Biochemist: The target is a PIN domain-containing protein from Halobacteria, possibly just one domain of it: MMSIMNRLERLSKVDHGQLPNFHITDHVLAETLNLILNKGNHQKATQTMDLLIKGSHFQLQHTPKTDFNSTQALFRRYSYLSFIDATIVAYMQRTGIEYLYSFDDDFDSMEGVTRINSAIDPR

The starting design is a 66-residue minibinder: MTKEQEEFVKAVFDDKVTKEEFIKAFEKGLEKEKEAVKKSGISGNIILSLPALLYLLKKLLEELKN

A model of the two together, with the target as the first chain:
Amino acid sequence: MMSIMNRLERLSKVDHGQLPNFHITDHVLAETLNLILNKGNHQKATQTMDLLIKGSHFQLQHTPKTDFNSTQALFRRYSYLSFIDATIVAYMQRTGIEYLYSFDDDFDSMEGVTRINSAIDPR
Amino acid sequence: MTKEQEEFVKAVFDDKVTKEEFIKAFEKGLEKEKEAVKKSGISGNIILSLPALLYLLKKLLEELKN
């Protein structure tokens, strides 16, 4: 027999079905796997690759050729951007993704980027 | 390399944790992080910087220790 509390729990679970989608670029994936390869081993790197690619929790985004020009322009313009961060911003600009999960407050001055840095401090 | 990165890599070497257990623990930790972000009022598409991805992978280490 479904109670009022069970109905509220089911509605809460529907709200959980709207969890944020986490995106990673192929460059972020590559740097992560290279780090694990260098500090761990090949088996750990392939296990992590499978986790990041085969799981439903991440969307892997390939960087198209059209992002290369934007990436280069961003890297030239902003002295604090790494090249990998420039690819992320180029991707955001092309796709319209607004939110960047980052601990680098240099992004707070960047147009089109709304930085989040944790669930505890969601400014 | 951060301490969190090193702890994550070390946990993957741990013979006590099968590949299936590793994947399940990571997915559970990631779901908790998504719930926390949703509670802050943010949903939809979020792209991760490299440090943010490594932070989330560290969360897996914390789940494995419990």
């Amino acid at each position: 027999m479904m109670s009022i509390m069970n109905r509220l729990e089911r509605l809460s679970k529907v709200d959980h079905g709207q969890l944020p989608n986490f995106h990673i670029t192929d460059h972020v994936l590559a740097e992560t796997l290279n780090l694990i390869l260098n500090k761990g081993n090949h088996q750990k790197a392939t296990q992590t690759m499978d986790l990041l690619i085969k799981g439903s929790h991440f969307q892997l985004q390939h960087t198209p050729k059209t992002d290369f020009n934007s990436t280069q322009a961003l890297f030239r313009r902003y002295s604090y951007l790494s090249f990998i961060d420039a690819t992320i911003v180029a991707y955001m600009q092309r796709t319209g993704i607004e939110y960047l999960y980052s601990f680098d407050d240099d992004f707070d001055s960047m147009e089109g980027v709304t930085r989040i840095n944790s669930a505890i401090d969601p400014r | 390399m951060t301490k969190e990165q090193e702890e994550f890599v070390k946990a993957v070497f741990d013979d006590k944790v099968t590949k299936e257990e590793f994947i399940k623990a990571f997915e559970k930790g990631l779901e908790k992080e998504k719930e926390a972000v949703k509670k802050s009022g943010i949903s939809g598409n979020i792209i991760l910087s490299l440090p943010a991805l490594l932070y989330l992978l560290k969360k897996l280490l914390e789940e494995l220790k419990n």

Where does it sit?

Structural biologist: Its short strand, residues 45 to 48, pairs with two target strands, N21 to H23 on one side and Y99 to Y101 on the other. Its second helix runs past target L51, H57 and P20, while the first and third meet the target helix bearing T32 and L35. All structures and outcomes here are computed, with effects judged by comparing predicted interfaces rather than by measurement.

Biochemist: Is predicted binding lower or higher after F13L+L48F?

Structural biologist: Higher, so this mutant becomes the incumbent, the design to beat and build on. On the binder's strand, F48 keeps the backbone hydrogen bond to target H23 and the contacts with target F22, F58 and Y101, giving up I24. A ring plausibly suits those aromatic neighbors. In the first helix, L13 trades target G40 and K44 for N41. Either substitution could be responsible.

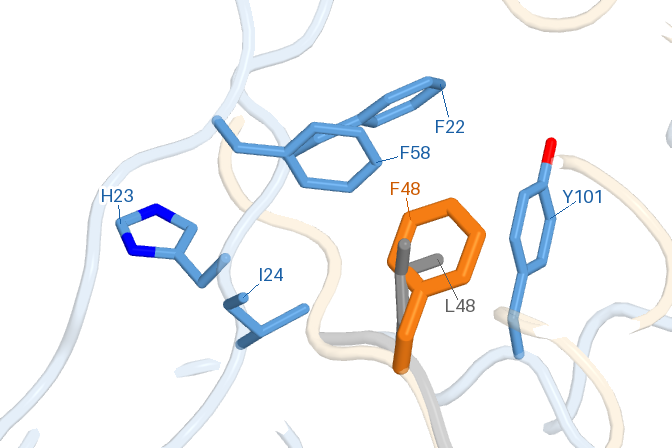
L48F beside target F22, H23, I24, F58 and Y101, with the old side chain gray, the new one orange and target residues blue. In every panel, a dashed line is a polar contact in that particular model; some don't hold up in repeat predictions, and the text doesn't count them.

Biochemist: How does F48I look for binding in the model?

Structural biologist: Poor; it deteriorates. Isoleucine holds the backbone bond and touches target I24, but loses target F58. With only this position changed, I infer that the ring fills the aromatic pocket better than a short, branched side chain.

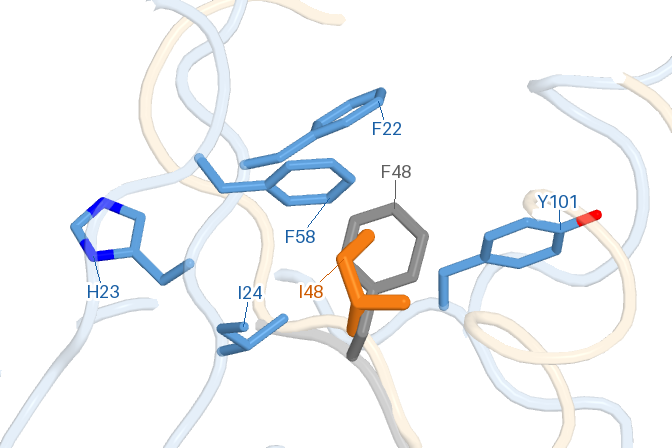
F48I with target F22, H23, I24, F58 and Y101.

Biochemist: Is the predicted effect of K34A+I42K on affinity positive, negative or null?

Structural biologist: Strongly negative. Binder K34, in the second helix, hydrogen-bonds to target H57 and to the backbones of P20 and H57. Alanine stays near target L19, P20 and F22 but cannot make those bonds. In the binder's loop, K42 still meets target Y99 and I116, though it brings a charge to a hydrophobic patch. Both could hurt.

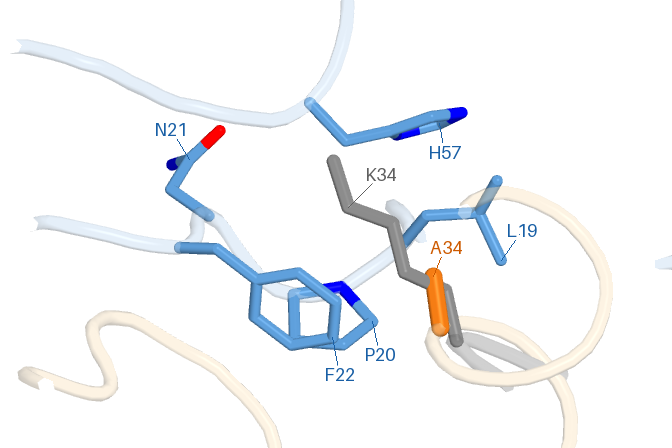
K34A near target L19, P20, F22 and H57.

Biochemist: What would you anticipate for binding with F8I+F48W?

Structural biologist: A predicted decline. Binder F8 lies against target T32, L35 and I36, whereas isoleucine finds no lasting partner. Tryptophan at 48 keeps the same neighbors as phenylalanine. The lost first-helix packing is the visible cost, although the larger ring may also fit less well.

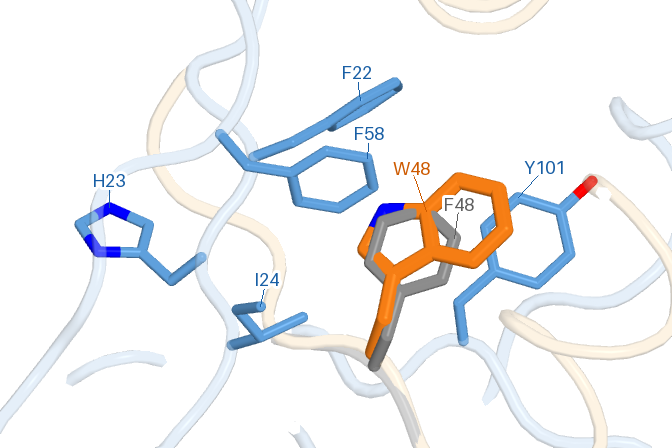
F48W among target F22, H23, I24, F58 and Y101.

Biochemist: Does F26L+K34M lower or raise predicted binding?

Structural biologist: It lowers it sharply. In the second helix, L26 still touches target L51. Methionine at 34 retains lysine's nonpolar contacts but none of its hydrogen bonds to target P20 and H57. That suggests the amino group matters beyond the chain's length, though neither mutant changes K34 alone.

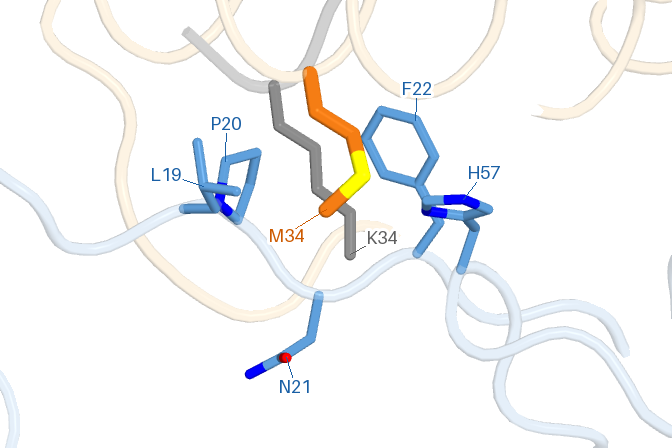
K34M alongside target L19, P20, F22 and H57.

Biochemist: What is the outlook for L30D+E33V?

Structural biologist: Very poor; modelled binding falls a long way. Binder L30, also in the second helix, rests against target F22, H57 and F58, and aspartate only grazes that area. Position 33 is marginal with either side chain. I suspect the cost of putting a carboxylate against an aromatic surface, but the pair doesn't isolate it.

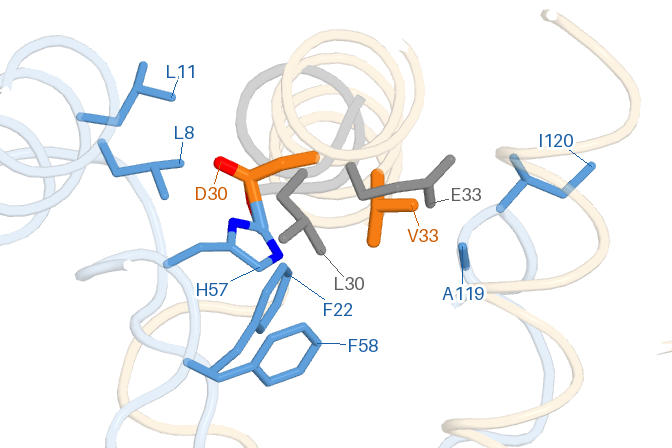
L30D+E33V with nearby target residues including F22, H57, F58 and A119.

Biochemist: What sign does the computed effect of D15E+E35D take?

Structural biologist: Essentially null, so the incumbent stays. In the binder's first loop, E15 gains a backbone-mediated hydrogen bond with target K44, while the shorter D35 in the second helix nearly loses target L19. Both preserve charge, and their effects may be small or may cancel.

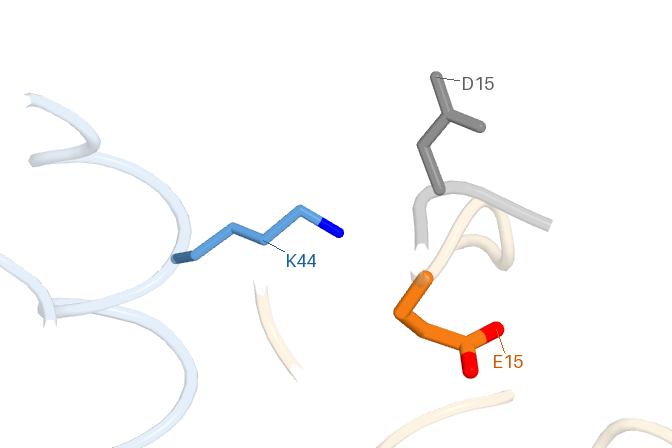
D15E next to target K44.

Biochemist: What would you expect from F48M+Y55M?

Structural biologist: A decline in predicted binding. Methionine at 48, like isoleucine, picks up target I24 and loses F58. In the third helix, M55 keeps target F103 but lets go of I120. Flexible chains probably cover these surfaces less well than rings, though I can't divide the loss between them.

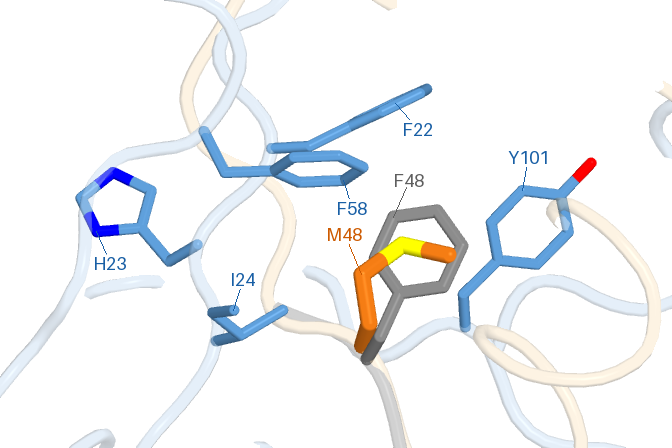
F48M with target F22, H23, I24, F58 and Y101.

Biochemist: Is binding predicted to go down or up with E27K+E63F?

Structural biologist: Down. Binder E27, in the second helix, hydrogen-bonds with target S56 and H57. Lysine still touches H57, but those bonds disappear, as might happen when an acceptor becomes a donor. Binder position 63, in the third helix, stays off the target either way, so any effect there would be indirect.

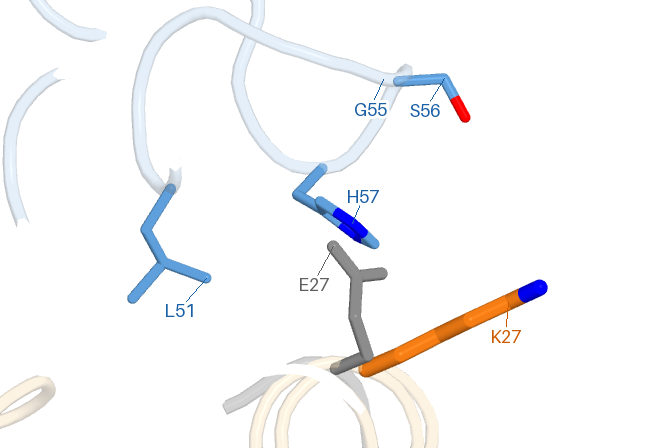
E27K near target G55, S56 and H57.

Biochemist: How does K16S look?

Structural biologist: Unremarkable, with predicted binding about the same, and it isn't kept. Neither lysine nor serine at this binder loop position holds on to the target, which fits the indifference.

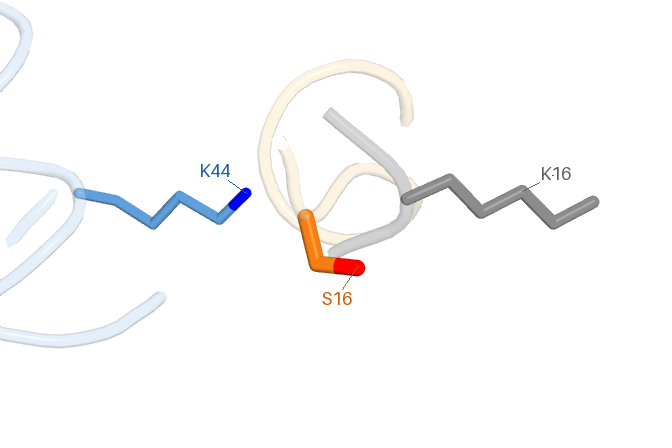
K16S with target K44 nearby.

Biochemist: Is F26A+I46R positive, negative or null for predicted affinity?

Structural biologist: Negative. Binder A26 still touches target L51. On the strand, R46 keeps its backbone bonds to target N21 and H23, but loses target P20 and sets a charge among target F22, Y99, Y101 and I116. The neighboring backbone bond from binder G44 to target N21 also goes. Arginine may unsettle the strand's edge, although alanine could contribute too.

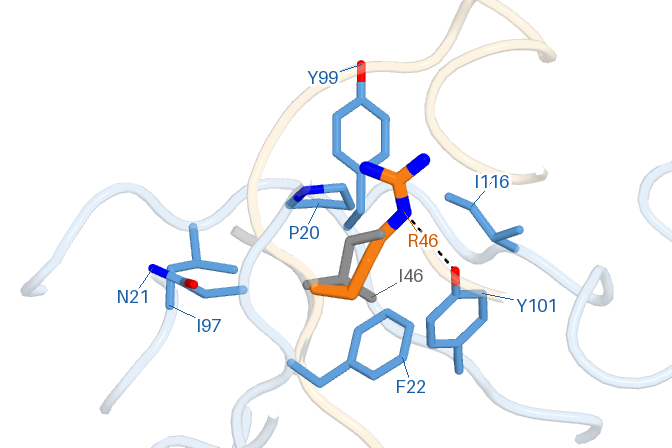
I46R amid target P20, N21, F22, Y99, Y101 and I116.

Biochemist: And what would you anticipate from E4N+K16S?

Structural biologist: A predicted improvement, making this the new incumbent. Binder E4, in the first helix, only brushes target F103, and neither N4 nor S16 has a persistent partner. Since K16S alone is neutral, the gain points to E4N or to the combination. The contacts don't explain it; the salt bridge from binder K19 to target D50 is even lost.

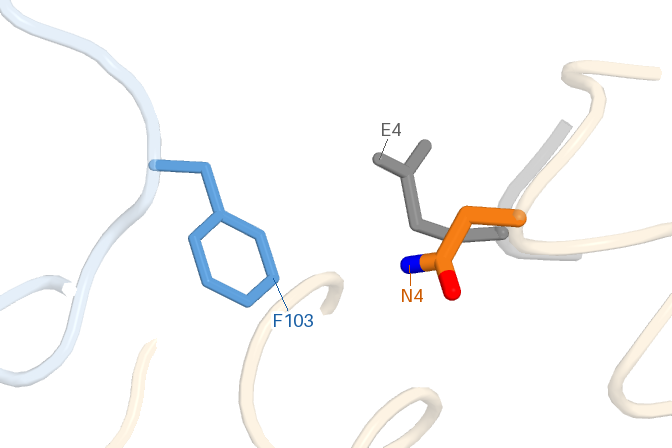
E4N near target F103.

Biochemist: Is modelled binding lower or higher after F26V?

Structural biologist: Higher, and the substitution is carried forward. Valine keeps the contact with target L51. Nearby, binder K19 regains its salt bridge to target D50, and binder E27 gains hydrogen bonds to target S56. Perhaps the smaller side chain lets the second helix settle better. Leucine and alanine appear here only alongside other substitutions, so I can't say that any small residue would do.

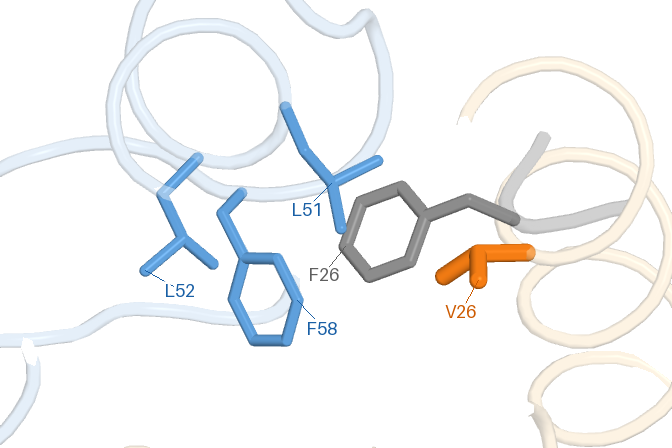
F26V beside target L51, L52 and F58.

Biochemist: How does S49Y fare in the predictions?

Structural biologist: Poorly; binding weakens. Binder S49, just past the strand, offers its hydroxyl to the backbone of target Y101. Tyrosine keeps the main-chain pairing and reaches target D104 and F107, but forfeits that side-chain bond. Binder E27 also loses its bonds to target S56 and H57. The added surface apparently can't replace a small, well-placed polar group.

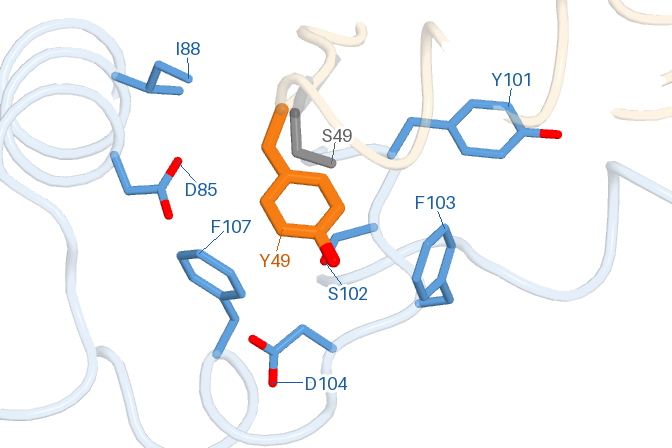
S49Y with target Y101, S102, D104 and F107 among its neighbors.

Biochemist: What is the predicted effect of I46S+F48D on affinity?

Structural biologist: Strongly negative, and the binder no longer has a reliable modelled position, so I can't describe new contacts. In the incumbent, I46 and F48 together cover target P20, F22, F58, Y99, Y101 and I116. A small polar residue and an acid would presumably strip away the hydrophobic support for the strand pairing.

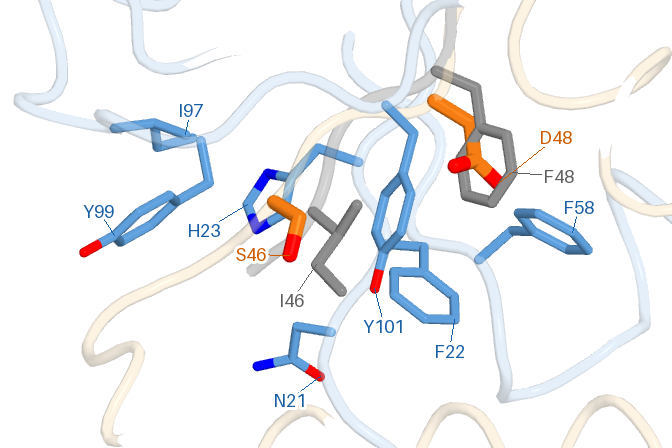
I46S+F48D with target residues including F22, F58, Y99 and Y101.

Biochemist: What outcome would you expect for L50A?

Structural biologist: A steep decline in predicted binding. Binder L50 starts the third helix and fits against target V28, E31 and T32; alanine reaches only E31. Binder F8 also loses target T32 and L35. This lone substitution suggests that leucine both fills its own site and helps seat the first helix.

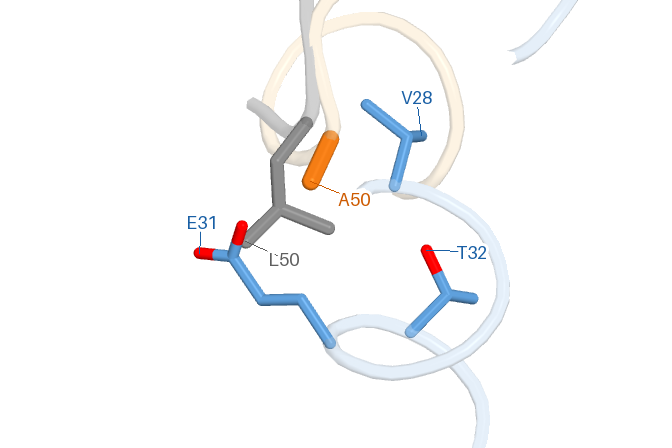
L50A facing target V28, E31 and T32.

Biochemist: Does predicted binding fall or rise with E27K+Y55V?

Structural biologist: It falls. Lysine at 27 again gives up the hydrogen bonds to target S56 and H57, and binder K34 loses a bond to H57 as well. Binder V55 still contacts target F103 and adds P122. Both E27K mutants decline, which implicates the glutamate, although each carries a second substitution.

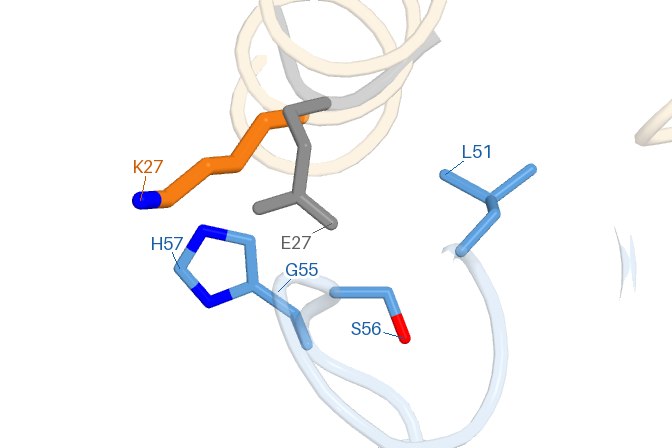
E27K beside target G55, S56 and H57.

Biochemist: How does V26F+F48L look for binding?

Structural biologist: Very poor; predicted binding drops markedly with both starting residues restored. Binder L48 loses target F58. Binder F26 now touches target H57 and F58 as well as L51, but binder E27 loses its bonds to target S56 and H57. This agrees with the single substitutions at both positions, and shows that more contact for one side chain need not help the whole interface.

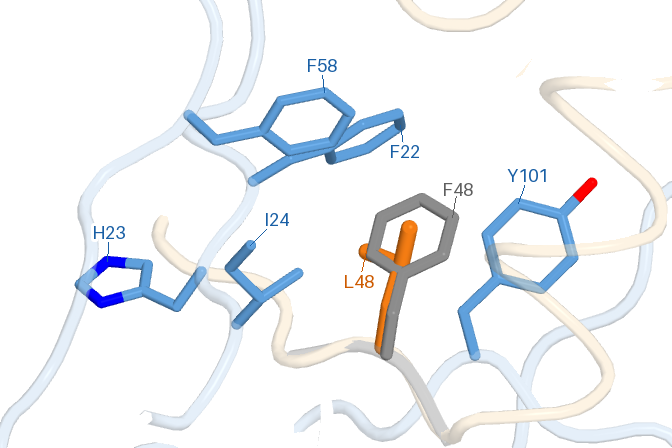
F48L with target F22, H23, I24, F58 and Y101.

Biochemist: Which design comes out best overall?

Structural biologist: The one carrying E4N+F13L+K16S+F26V+L48F. It is predicted to bind far better than the start, with a confidently modelled interface: MTKNQEEFVKAVLDDSVTKEEFIKAVEKGLEKEKEAVKKSGISGNIIFSLPALLYLLKKLLEELKN

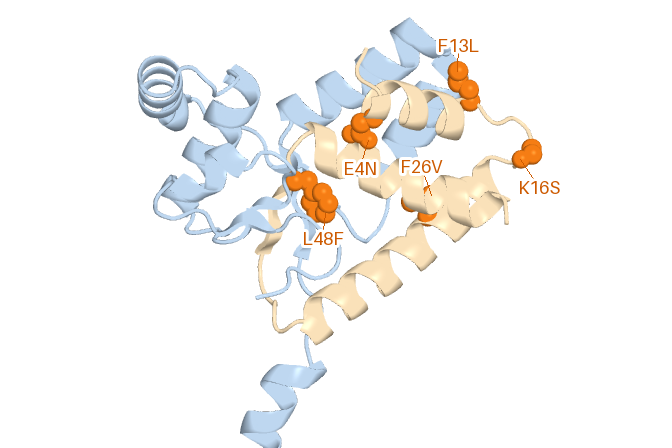
The final complex, with the target pale blue, the binder pale orange and side chains that differ from the start as orange spheres.

Biochemist: So what does this target want from a binder?

Structural biologist: The predictions favor a strand paired between target N21 to H23 and Y99 to Y101, with hydrophobic side chains at binder 46 and 47 and phenylalanine at 48, against target F22, F58 and Y101. They favor serine at binder 49 for its bond to the target backbone, leucine at 50 against target V28, E31 and T32, and a compact valine at 26 by target L51.

With less certainty, because the evidence comes from paired substitutions, they favor binder F8 against target L35 and I36, binder L30 against target F22 and F58, and binder E27 and K34 hydrogen-bonding around target S56 and H57. They argue against charges on the hydrophobic patches, aliphatic residues at binder 48, trimming 50 to alanine, and bulky rings at 26 or 49.